# Nanobody substitutions against a TetR family regulator

The target is a TetR family transcriptional regulator from Kordiimonadales, possibly just one domain of it. The binding site is mostly helical, with a short loop at one edge. All structures and binding effects described here are computed predictions, not measurements.

Target: MPRVARLSRADLTQAFHDVFSARGYDGASLSALAEAAGLRKATLYHHFPGGKKTMARQVLAHAGGRLRTLVLAPLHGEEDAGARLRNSLDGTALYYGGHVPVCLMNALMFGEGAFLFGPQIRTAVAVWRQGLAAALAETRFAAGDAQDEARAALDHIQGALVRCRLEGGRGPLEQALDMLRHRWS

Starting nanobody: QVQLVESGGSLVQPGGSLRLSCAASGRTFIINVMGWFRQAPGKEREFVAAIQVIFLVTNYADSAKGRFTLSRDNTKNTVYLQMNSLKPDDTAVYYCAASVGPDLGTGPEDYDYWGQGTQVTVSS

Numbering runs sequentially along each chain, not by an antibody scheme. Every substitution is in the binder, and each mutant is made from and compared with the incumbent, the best design so far.

## CDR1 and CDR2 against the helices

Binder Asn32 rests against target Gly65. What does Asn32 to Arg do?

Result: The mutant is expected to be a much weaker binder, and it has no reliable pose. A long, positive side chain probably fits poorly so near the target's backbone and its Arg68.

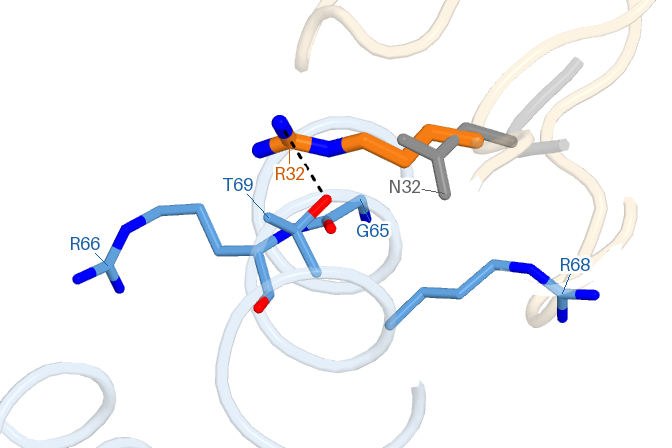
Asn32 to Arg near target Gly65, Arg66, Arg68 and Thr69, with the old side chain gray, the new one orange and target residues blue. Dashes in these pictures mark polar contacts in a single prediction; the text counts only contacts that most of the models share.

Binder Ile31 hydrogen-bonds through its backbone to target Arg68, while Ile54 touches target Gly64, Arg68, Leu72 and Ala124. What follows from Ile31 to Val with Ile54 to Leu?

Result: The pair is expected to enhance affinity, and this mutant becomes the incumbent. Val31 keeps the backbone bond, Leu54 additionally reaches target Leu67 and Val127, and binder Thr58 gains hydrogen bonds to target Arg57. Leucine may fill the hydrophobic pocket better, though neither substitution is tested alone.

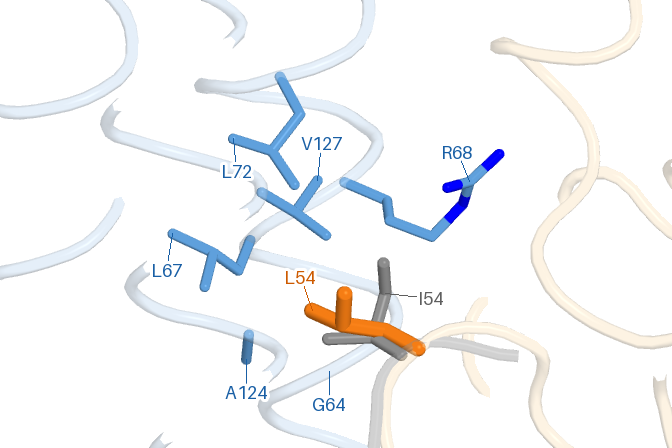
Ile54 to Leu among target Gly64, Leu67, Arg68, Leu72, Ala124 and Val127.

Binder Phe55 lies against target Leu60, Gly64, Met105, Gln120, Ile121 and Ala124. How does Phe55 to Asn fare?

Result: It is predicted to weaken binding greatly, leaving the placement uncertain. A small amide presumably cannot replace a broad ring on this largely nonpolar patch.

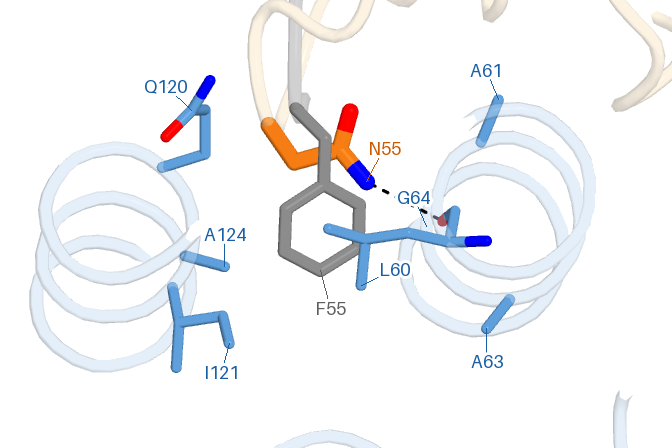
Phe55 to Asn near target Leu60, Gly64, Gln120, Ile121 and Ala124.

Binder Leu54 occupies the pocket lined by target Leu67, Leu72, Ala124 and Val127. What about Leu54 to Lys?

Result: The modelled interaction gets far weaker, with no dependable pose. Burying a positive charge among hydrophobic residues, next to target Arg68, is the likely cost.

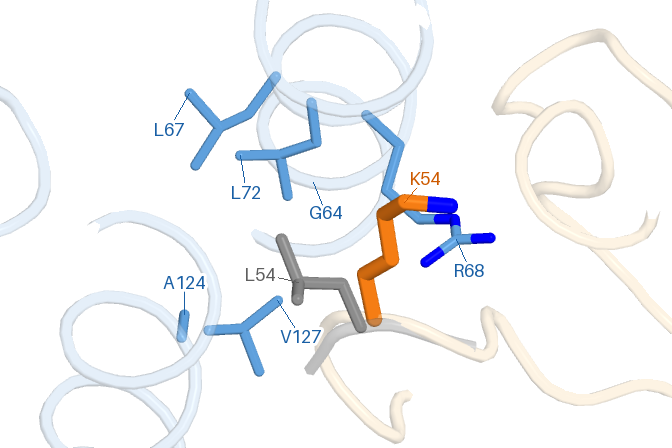
Leu54 to Lys, laid onto the earlier design's pose, near target Leu67, Arg68, Leu72 and Val127.

Binder Val31 bonds to target Arg68 through its backbone. What is the effect of Val31 to Pro?

Result: This substitution is predicted to be harmful. The bond survives and binder Ile30 now meets target Arg68 and His76, but binder Thr28 loses its backbone bond to Arg68, and binder Phe29 leaves target Ala73 and His76. Proline's rigid backbone probably reshapes CDR1.

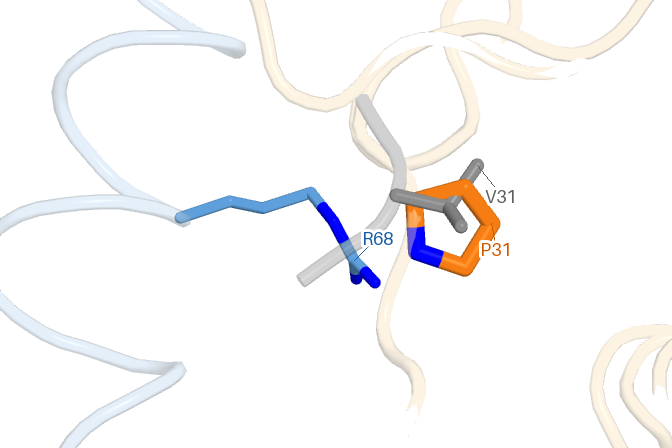
Val31 to Pro beside target Arg68.

Binder Phe55 covers the patch around target Leu60 and Ile121, and binder Val100 only grazes target Thr69. What happens with Phe55 to His plus Val100 to Leu?

Result: Affinity is expected to drop sharply, and no trustworthy pose emerges. A smaller, more polar ring may suit the patch poorly, but the two effects cannot be separated.

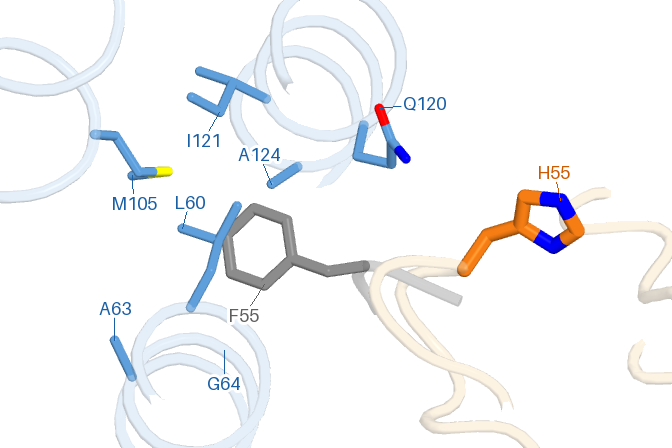
Phe55 to His near target Leu60, Gly64, Met105, Gln120, Ile121 and Ala124.

## The flanks of the site

In CDR3, binder Pro102 touches target His62 and Gly65. What does Pro102 to Val do?

Result: It is predicted to strengthen binding, so the incumbent now carries Val102. The valine contacts target Gly65 and Arg66, perhaps because a freer backbone lets it settle along the helix.

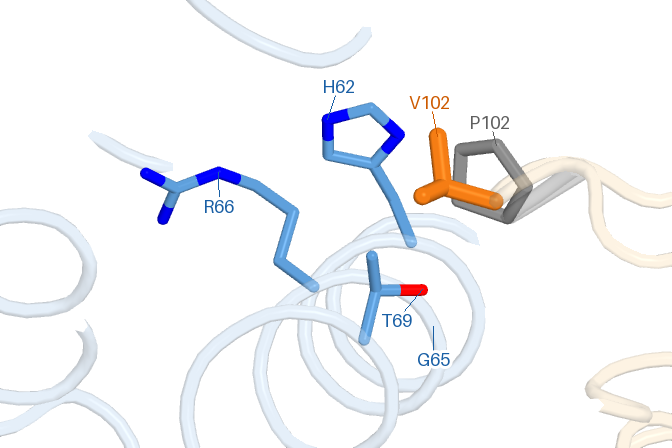
Pro102 to Val near target His62, Gly65, Arg66 and Thr69.

Binder Phe29 makes a backbone bond to target Arg68 and leans on target Ala73, His76 and Gly77. How does Phe29 to His compare?

Result: The substitution is predicted to be harmless but no improvement, and the incumbent stays. His29 keeps these contacts except Gly77, suggesting that another flat ring can serve here.

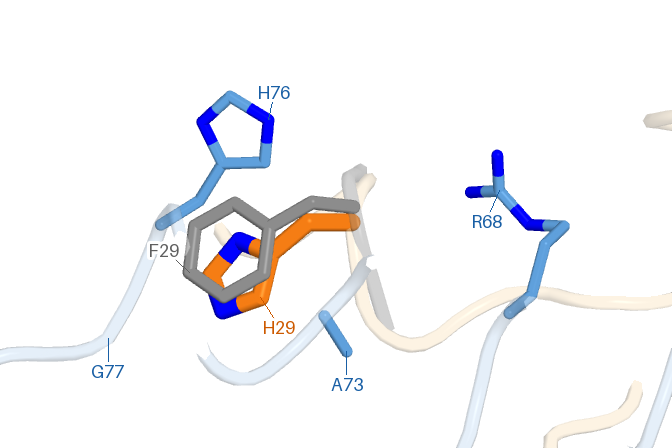
Phe29 to His near target Arg68, Ala73, His76 and Gly77.

## Around target Gly64 and Gly65

Binder Phe55 spans from target Leu60 and Gly64 to Met105 and Ile121. What comes of Phe55 to Leu?

Result: The mutant is expected to be a weaker binder. Leu55 no longer reaches target Met105, binder Phe29 and Leu54 lose their contacts with target Arg68, and binder Arg72 approaches that like charge. Hydrophobicity without the ring's reach seems insufficient.

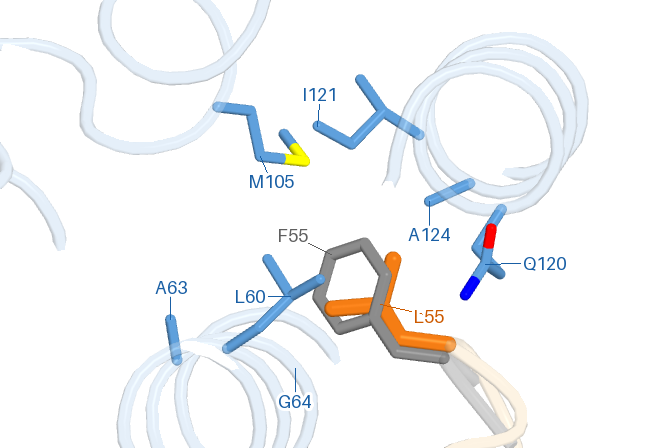
Phe55 to Leu near target Leu60, Gly64, Met105, Gln120, Ile121 and Ala124.

Binder Leu54 sits by target Leu67 and Val127, and binder Asp103 hydrogen-bonds to target His62. What about Leu54 to Gln together with Asp103 to Asn?

Result: The combination is predicted to be very harmful, and its pose is unreliable. A polar amide in the hydrophobic pocket is a plausible cause, although Asn103 may contribute.

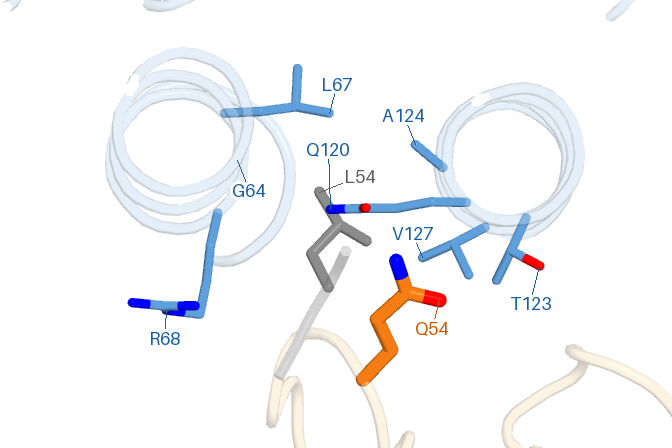
Leu54 to Gln near target Gly64, Leu67, Arg68, Ala124 and Val127.

Binder Asn32 touches target Gly65 and now hydrogen-bonds to target Thr69. What follows from Asn32 to His?

Result: The modelled interaction gets much weaker. His32 keeps both contacts and adds a hydrogen bond to target Arg68, while binder Phe29 loses target Gly77. The contacts do not explain so large a loss, but with arginine's result it suggests limited room.

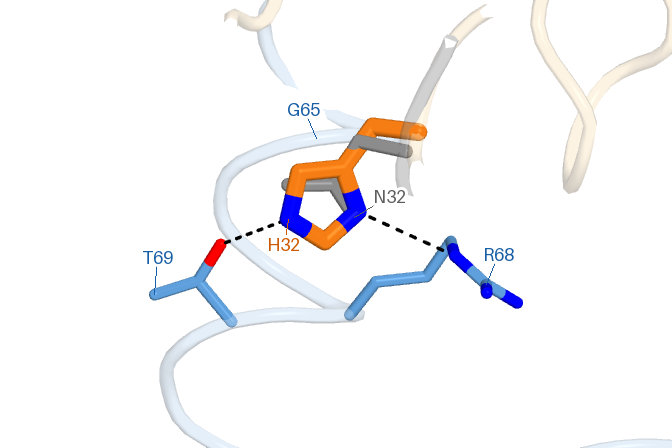
Asn32 to His near target Gly65, Arg68 and Thr69.

Binder Leu54 meets target Gly64, Leu67, Arg68, Leu72, Ala124 and Val127. How does Leu54 to Phe fare?

Result: It is expected to reduce affinity greatly. Phe54 touches the same residues, and only the contact between binder Phe29 and target Gly77 disappears. The ring may be too bulky, though the contacts alone do not show this.

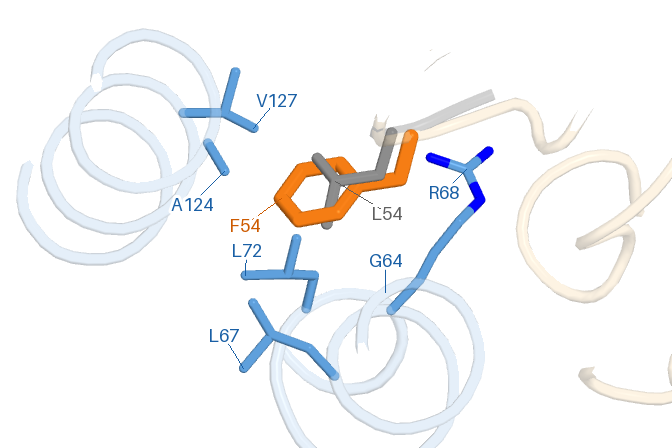
Leu54 to Phe among target Gly64, Leu67, Arg68, Leu72, Ala124 and Val127.

Binder Leu54 and Phe55 both touch target Gly64 and Ala124. What if they trade side chains, Leu54 to Phe and Phe55 to Leu?

Result: A much weaker binder is expected. Phe54 retains the pocket contacts, but Leu55 misses target Met105 and Ile121, and binder Phe29 and Gln52 lose contacts too. Each substitution is unfavorable alone, and the swap suggests that shape matters separately at each position.

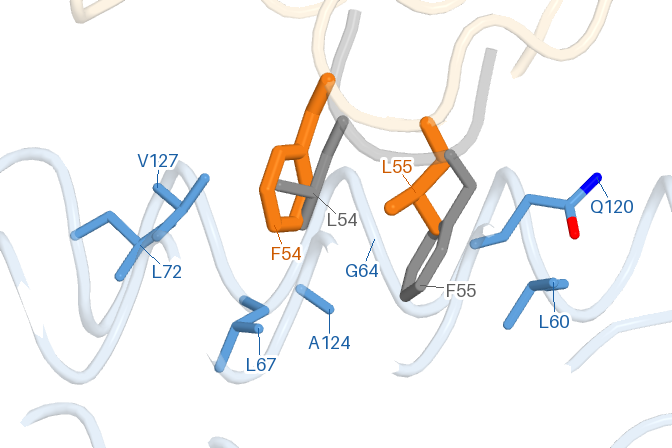
Leu54 to Phe and Phe55 to Leu near target Leu60, Gly64, Leu67, Leu72, Gln120, Ala124 and Val127.

## Across the three CDRs

Binder Phe29 contacts target Arg68, Ala73, His76 and Gly77. What does Phe29 to Leu do?

Result: It is predicted to weaken binding. Leu29 keeps only His76, and binder Arg72 nears the like-charged target Arg68. Given histidine's result, a flat ring appears to matter more here than hydrophobicity.

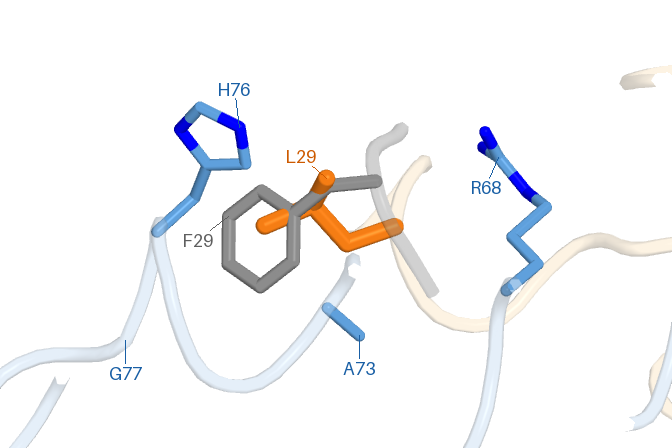
Phe29 to Leu near target Arg68, Ala73, His76 and Gly77.

Binder Leu104 only brushes target Ala61. What is the effect of Leu104 to Met?

Result: The substitution is predicted to be helpful, giving a new incumbent. Met104 is just as marginal a contact, but binder Arg27 gains a salt bridge to target Glu78 and binder Asp103 nestles against target His62. Any benefit is probably indirect.

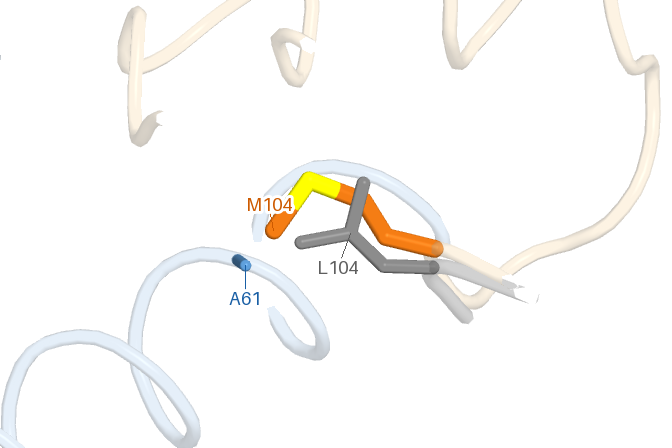
Leu104 to Met beside target Ala61.

Binder Thr28 makes a backbone bond to target Arg68, and binder Asp103 bonds to target His62. What happens with Thr28 to Val and Asp103 to Phe?

Result: The modelled interaction is about as strong as before, so neither is kept. Val28 preserves the backbone bond, Phe103 trades its hydrogen bond for contact with target Arg9, Ala10 and Thr13 alongside His62, and binder Met104 meets target Ala61. The salt bridge to target Glu78 is lost, so gains and losses may cancel.

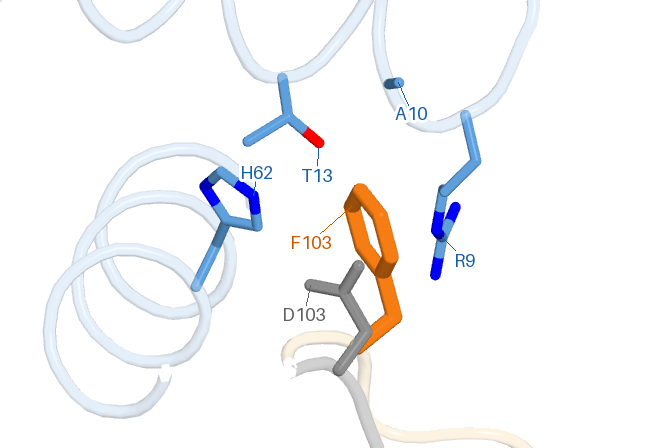
Asp103 to Phe near target Arg9, Ala10, Thr13 and His62.

Binder Phe55 still covers target Leu60, Gly64, Met105, Gln120, Ile121 and Ala124. How does Phe55 to Thr compare?

Result: It is expected to reduce affinity. Thr55 touches only target Leu60, the salt bridge and binder Phe29's backbone bond vanish, and binder Arg72 approaches target Arg68. Lost coverage is the likely reason, though the contacts do not explain why threonine costs less than asparagine.

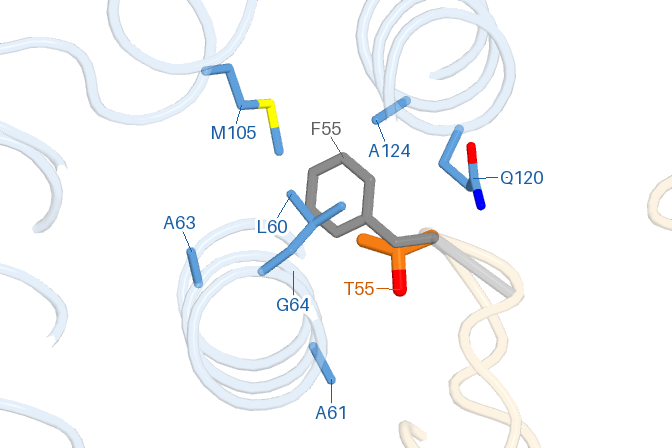
Phe55 to Thr near target Leu60, Gly64, Met105, Gln120 and Ala124.

## What this target wants

The best design carries Ile31 to Val, Ile54 to Leu, Pro102 to Val and Leu104 to Met. It is predicted to bind far more strongly than the start, with a confidently modelled interface.

Final nanobody: QVQLVESGGSLVQPGGSLRLSCAASGRTFIVNVMGWFRQAPGKEREFVAAIQVLFLVTNYADSAKGRFTLSRDNTKNTVYLQMNSLKPDDTAVYYCAASVGVDMGTGPEDYDYWGQGTQVTVSS

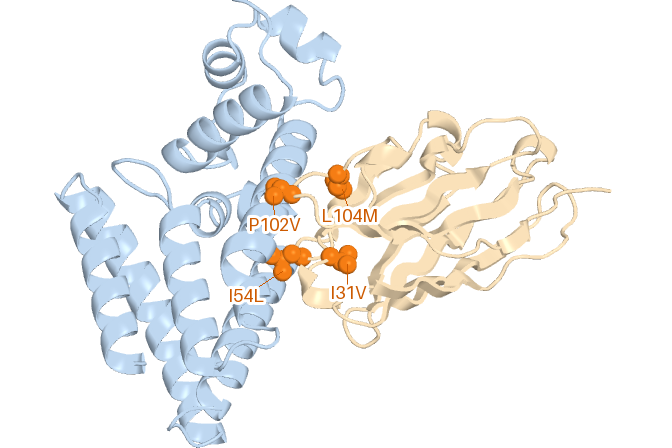
The final complex, with the target pale blue, the binder pale orange and side chains that differ from the start as orange spheres.

The predictions favor a hydrophobic CDR2 anchor: leucine at binder position 54, in the pocket by target Leu67, Leu72 and Val127, and phenylalanine at 55, reaching target Met105 and Ile121. In CDR1 they favor a flat ring at 29, compact asparagine at 32, and a backbone that bonds to target Arg68 from 28, 29 and 31. In CDR3 they favor valine at 102 and methionine at 104, while 103 appears more tolerant.

They disfavor charge, an aromatic ring and probably polarity at 54, smaller side chains at 55, bulkier ones at 32, leucine at 29 and proline at 31.